User: The target is a phosphoesterase from Marinitoga, possibly just one domain of it: MKKILLISDIHIPTRSTYLQLEKIDYSKYDYIIASGDFIEEEVIFYFKAQSPEFIGVYGNADYYDVKYSLPEKRIINIEGKKIGIIHGHQAGWGDPERLIKRFSNIDIMIYGHTHRPDDRIINNIRCINPGAFCENSYAILEIGSDEVSLKFQKI

The starting design is an 81-residue minibinder: MEFTDEDFDNIEELQEAVYIFGRKIKIRKELAKKSKDNGPLYKEIKRKLKEVKRIKRNLIRMLRRRRRRRRRRRRRFRRRR

Co-folded model of the target and the binder:
Amino acid sequence: MKKILLISDIHIPTRSTYLQLEKIDYSKYDYIIASGDFIEEEVIFYFKAQSPEFIGVYGNADYYDVKYSLPEKRIINIEGKKIGIIHGHQAGWGDPERLIKRFSNIDIMIYGHTHRPDDRIINNIRCINPGAFCENSYAILEIGSDEVSLKFQKI
Amino acid sequence: MEFTDEDFDNIEELQEAVYIFGRKIKIRKELAKKSKDNGPLYKEIKRKLKEVKRIKRNLIRMLRRRRRRRRRRRRRFRRRR
Repeated sequence: MKKILLISDIHIPTRSTYLQLEKIDYSKYDYIIASGDFIEEEVIFYFKAQSPEFIGVYGNADYYDVKYSLPEKRIINIEGKKIGIIHGHQAGWGDPERLIKRFSNIDIMIYGHTHRPDDRIINNIRCINPGAFCENSYAILEIGSDEVSLKFQKI
Repeated sequence: MEFTDEDFDNIEELQEAVYIFGRKIKIRKELAKKSKDNGPLYKEIKRKLKEVKRIKRNLIRMLRRRRRRRRRRRRRFRRRR
């Protein structure tokens, strides 16, 4: 069983603060998956300094130093599940039906951009958006051998 | 990232930039302290800290030059003929 913090659209310093990030208990998680729009590079340093493994992609609103530091998309494997991570600006308004076409052979897609929490299955791919952290939303994903569960959270 | 005098319309914009980079320095110092046990991360943050310190020094030099020009203009306006 792996516990994963899903966080997106953080928008520090423009729409959120480090004080709000400090409300999360990072010691509970094995991974942090951040699906873009940090805004400033210091947010990346903040996550890298926490105990879980940090995995991030850049978003459309990120400053150049973030876009230089992180990839546009990633594929990882956790507990035998292939997870695609992408912000969503690559499909204009963030349409997950178009976004899944950016990957081959994934089980789960984590995205952001729309600021709307989402948990849907499209073409046998579970598409998850944790919502916008700057709008007090994040999510907890748990992956075990026979189960995948998601819980949306508010701060 | 390099700023020039043309990037700023007035002294107030330049003062704001100095404040912003002062804030970045403070945050990066704090994060470096938290990352001391992660050698690669610590080194990366320290390098990035040097970059923003250099930028702030340049902004301060620009600000000093503009303040000297403003003082010279104020002295000229106070003189009577």

Where do they meet?

Model: The binder's helices cover an acidic patch on the target, E40, E41 and E42, and nearby greasy side chains, including Y18, F45 and Y46. Binder helix 1 supplies R23, K24 and R28 for salt bridges, and I27 and L31 for packing. Helix 2 gathers L41, E44, I45 and K48 around the target's F45 and its own K48. Every structure and binding effect here is computed, so however believable, none is a measurement.

User: What do the binder swaps R23→K/R28→H/K48→R do?

Model: Predicted affinity falls. The original residues all form salt bridges, with the target's E40, E41 or E42. Altered reach and histidine's weaker charge may disturb these, but the model finds no reliable placement to show it.

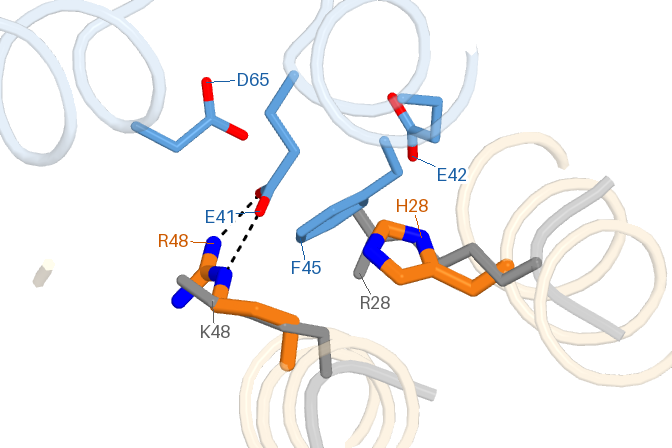
R28→H and K48→R near the target's E41, E42 and F45, with old side chains gray, new ones orange and target residues blue. Dashes in these pictures mark polar contacts in a single prediction; the text follows the consensus of the predictions, so the two can differ.

User: And R23→K/E44→I/I45→Y?

Model: This ranks far worse than the start, with no trustworthy pose. Isoleucine cannot keep E44's salt bridge to the target's K48, and tyrosine may crowd the target's F45.

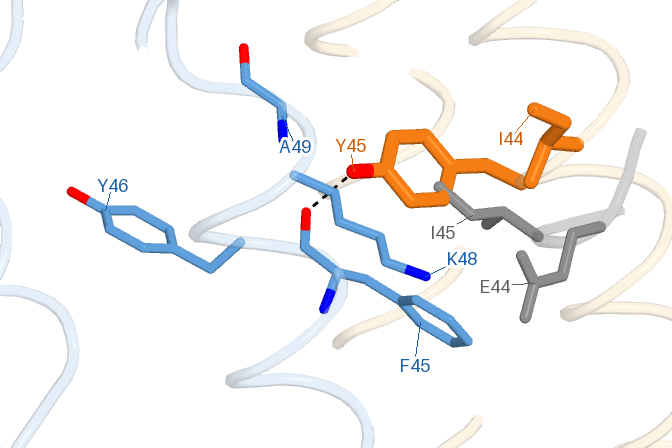
I45→Y and E44→I near the target's F45 and K48.

User: What about I27→V/L31→I/L41→F/I45→F?

Model: Predicted affinity decreases sharply, and the placement is uncertain. All four remain hydrophobic, which suggests that shape matters against the target's Y18, F45, Y46 and A49.

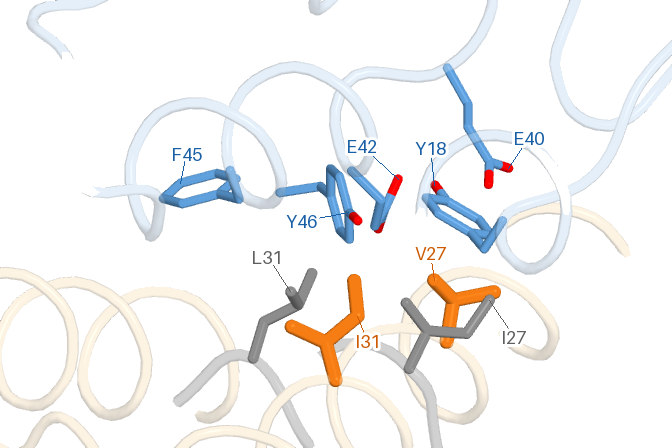
L31→I and I27→V near the target's Y18, E42 and Y46.

User: How does K24→R/R75→G fare?

Model: It scores above the start and becomes the best design so far. R24 keeps lysine's packing and salt bridge with the target's E42 and also bridges to its D65, as arginine's broad charged tip can span neighboring acids. Position 75 has no lasting target contact either way, so R24 is the likelier cause, though it is not tested alone.

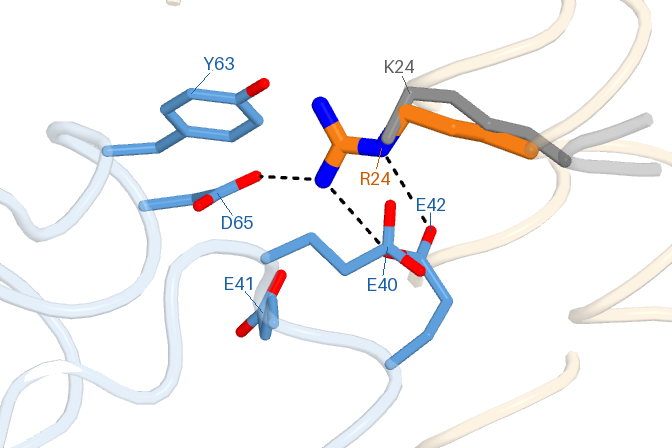
K24→R near the target's E42 and D65.

User: From there, R23→Y/R24→N/E44→M?

Model: The binder is far less likely to bind, by the model, and has no dependable pose. The swaps remove charges that pair with the target's E40, E42, D65 and K48, a plausible cause.

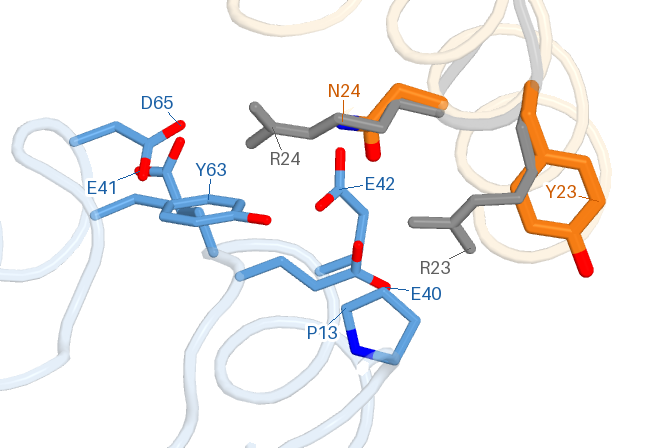
R24→N and R23→Y, overlaid on the earlier pose, near the target's P13, E40 and E42.

User: What happens with R23→Y/R24→Q/K48→S?

Model: Predicted affinity falls steeply, leaving the arrangement unresolved. Glutamine and serine can hydrogen-bond, but probably cannot replace positive charges facing the target's E41, E42 and D65.

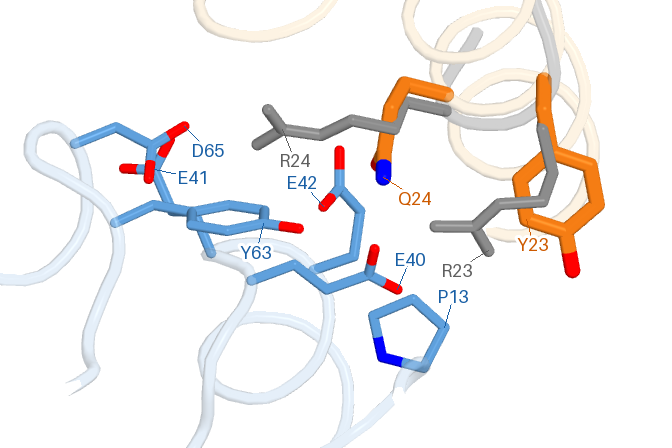
R24→Q and R23→Y, overlaid on the earlier pose, near the target's E40, E42 and D65.

User: And I27→M/I45→M?

Model: It ranks worse than the best design so far. M27 still touches the target's Y18 and E42, and M45 its F45. Binder E44 loses contact with that F45, while binder K34 gains a bridge to the target's E22. These mixed changes do not clearly explain the result.

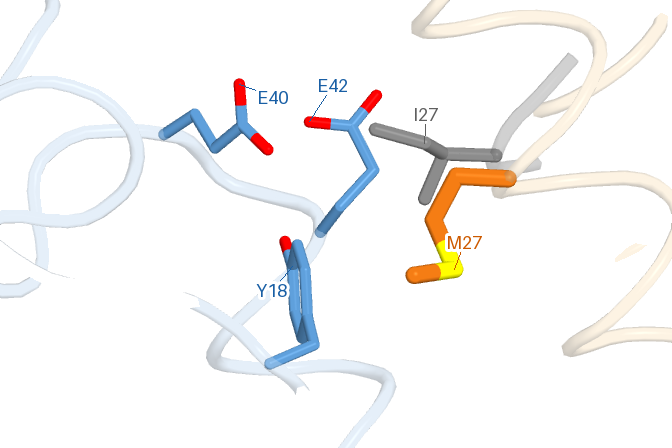
I27→M near the target's Y18 and E42.

User: What does N38→G/K48→Q do?

Model: Predicted affinity decreases greatly, with no convincing pose. Binder K48 lies against the target's F45 and bridges to its E41, a bridge neutral glutamine cannot make. N38 only grazes the target, though glycine could loosen its loop.

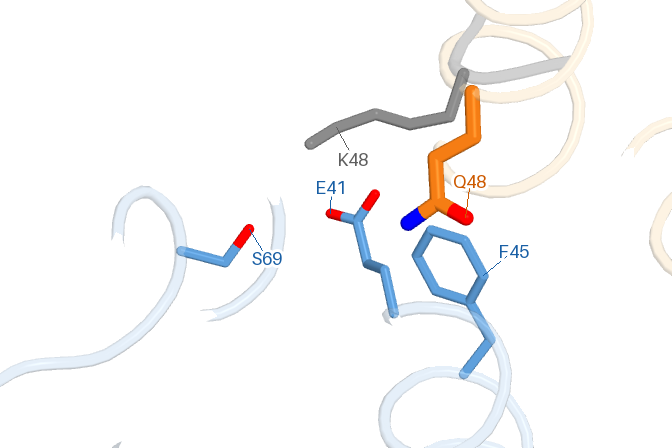
K48→Q, overlaid on the earlier pose, near the target's E41 and F45.

User: How about R24→A/R28→K?

Model: This scores far below the best design so far and cannot be placed reliably. Alanine gives up R24's bridges to the target's E42 and D65, and lysine may not reproduce R28's links to its E41, E42 and D65.

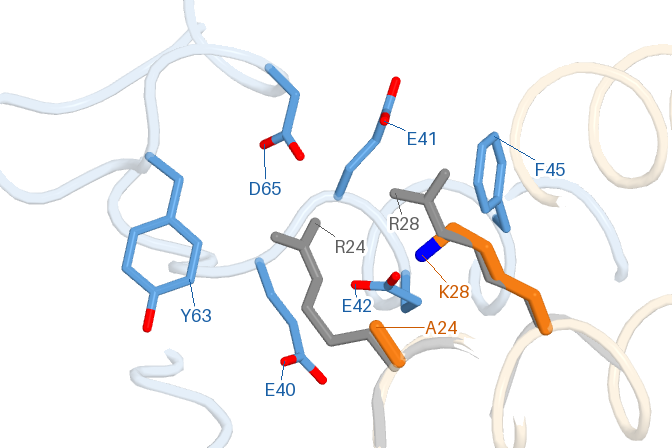
R28→K and R24→A, overlaid on the earlier pose, near the target's E41, E42 and D65.

User: And R23→Y/K48→H?

Model: Predicted affinity falls a long way. Y23 still rests on the target's P13 but loses the bridge to E40. H48 stays against the target's F45, with a hydrogen bond to E41 replacing the salt bridge, and binder R28 slips off F45. With much of the packing retained, lost charge pairing is a likely explanation.

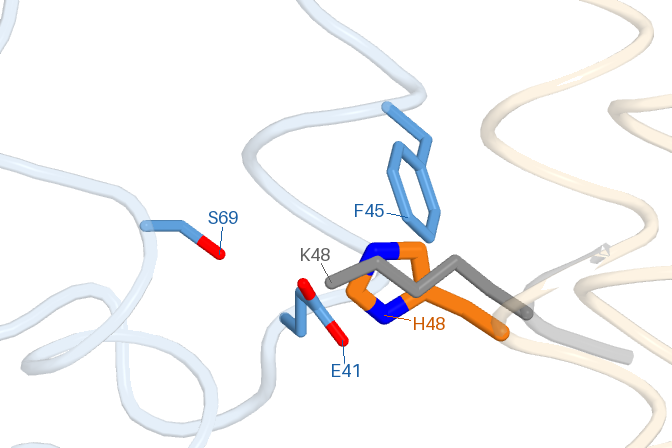
K48→H near the target's E41 and F45.

User: What about R28→Y/L31→Q/E44→T/I45→L?

Model: By the model, it is much less likely to bind, and its position is unclear. Salt bridges from R28 and E44 are forfeited, and polar glutamine replaces a leucine that sits against the target's Y46. Any of these could contribute.

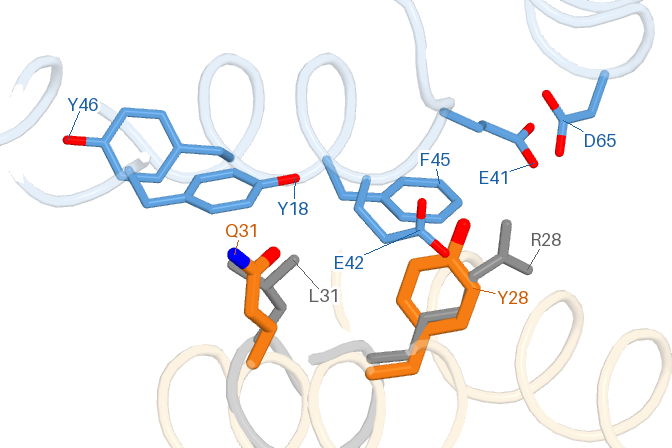
R28→Y and L31→Q, overlaid on the earlier pose, near the target's E42, F45 and Y46.

User: And R24→N/I27→V/L31→K?

Model: It ranks far worse, without a credible pose. Besides losing R24's bridges, it shrinks the side chain beside the target's Y18 and puts a charge where L31 meets its Y46, which may spoil the packing.

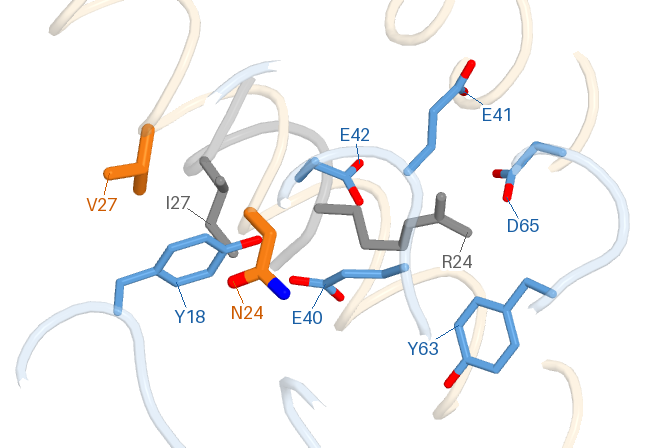
R24→N and I27→V, overlaid on the earlier pose, near the target's Y18, E42 and D65.

User: How does M1→R/R24→Y/L41→H/K48→L do?

Model: Predicted affinity decreases markedly, and no placement is secure. Positions 24 and 48 lose the charges that pair with the target's acids, and histidine may suit the target's A49 less than leucine does.

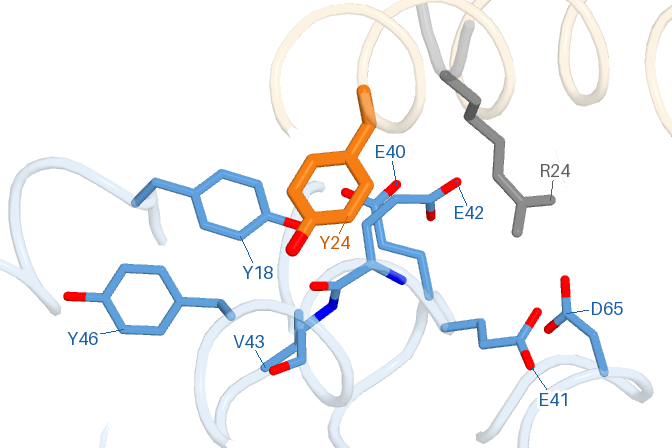
R24→Y, overlaid on the earlier pose, near the target's E42 and D65.

User: What about F21→Y/L31→F/R80→L?

Model: Predicted affinity rises, making this the best design so far. F31 keeps leucine's contacts with the target's E42 and Y46 and also reaches Y18, plausibly because a larger ring fills the space between the tyrosines. Binder M1 now touches the target's Y64. Positions 21 and 80 make no persistent target contact, but F31's share is not isolated.

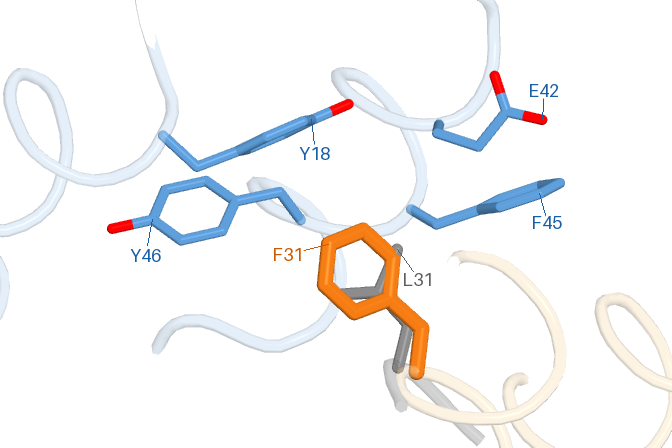
L31→F near the target's Y18, E42 and Y46.

User: Building on that, R24→N/R28→F/S35→N/E44→D?

Model: It scores well below the best design so far, with the pose in doubt. Both arginines lose their charge, and the shorter aspartate may not reach the target's K48. S35 only brushes the target's A49.

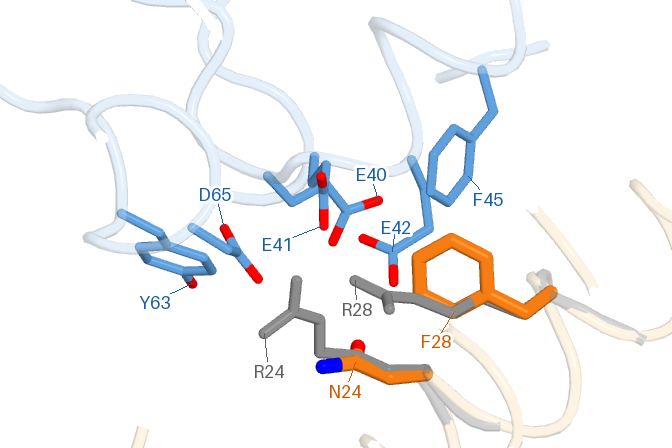
R28→F and R24→N, overlaid on the earlier pose, near the target's E41, E42 and D65.

User: And E2→V/I27→T/R28→L/S35→N?

Model: Predicted affinity increases, and this step gives the best design so far. L28 gives up arginine's salt bridges but still packs against the target's E42 and F45, and T27 touches its Y18 as well as E42. Binder K48 loses a hydrogen bond to the target's S69 and gains a bridge to D65, while binder L41 reaches F45. N35 remains marginal and V2 makes no stable contact.

Packing and the new bridge may compensate, though no single swap can be credited. R28's charge is evidently dispensable here, so it may not explain the earlier losses.

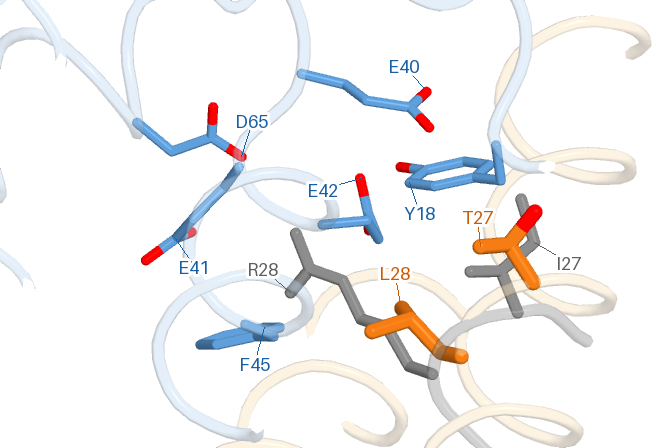
R28→L and I27→T near the target's Y18, E42 and F45.

User: What does I20→V/L41→M/I45→W do?

Model: This ranks far worse than the best design so far. M41 loses leucine's contact with the target's A49, which W45 now touches along with F45, and binder E44 loses its bridge to the target's K48. Bulky tryptophan may be displacing its neighbors. Position 20 only skims the target's Y63, before and after.

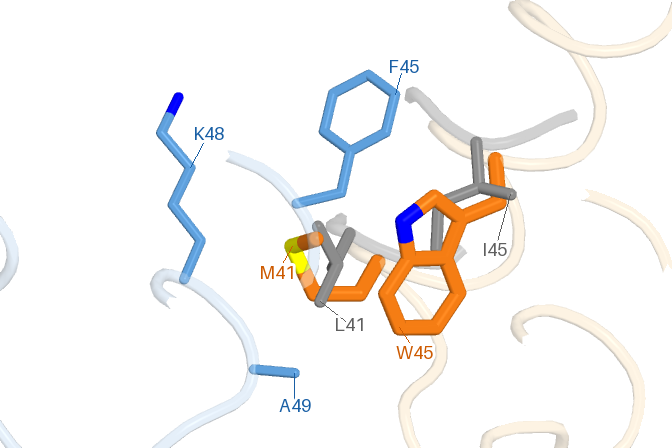
L41→M and I45→W near the target's F45, K48 and A49.

User: Which design is best overall, and what does this target want?

Model: The best carries K24→R/R75→G, F21→Y/L31→F/R80→L and E2→V/I27→T/R28→L/S35→N. It ranks far better than the start, with a confidently predicted interface: MVFTDEDFDNIEELQEAVYIYGRRIKTLKEFAKKNKDNGPLYKEIKRKLKEVKRIKRNLIRMLRRRRRRRRRRRGRFRRLR

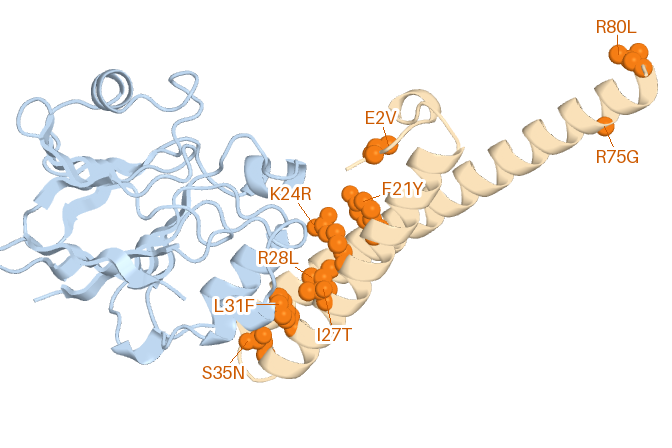
The final complex, target pale blue and binder pale orange, with side chains that differ from the start as orange spheres.

The predictions favor long, positive side chains facing the target's acids: binder R23 for E40, R24 for E42 and D65, and K48 for E41 and D65. Binder E44 supplies the opposite charge for the target's K48.

For packing, they favor aromatic F31 between the target's Y18 and Y46, small T27 beside Y18, and aliphatic L28, L41 and I45 around the target's F45.

They disfavor neutral residues at binder positions 23, 24 and 48, polar ones at 31, and aromatic rings at 45. Since every step combines swaps, these are patterns across designs rather than separately established effects.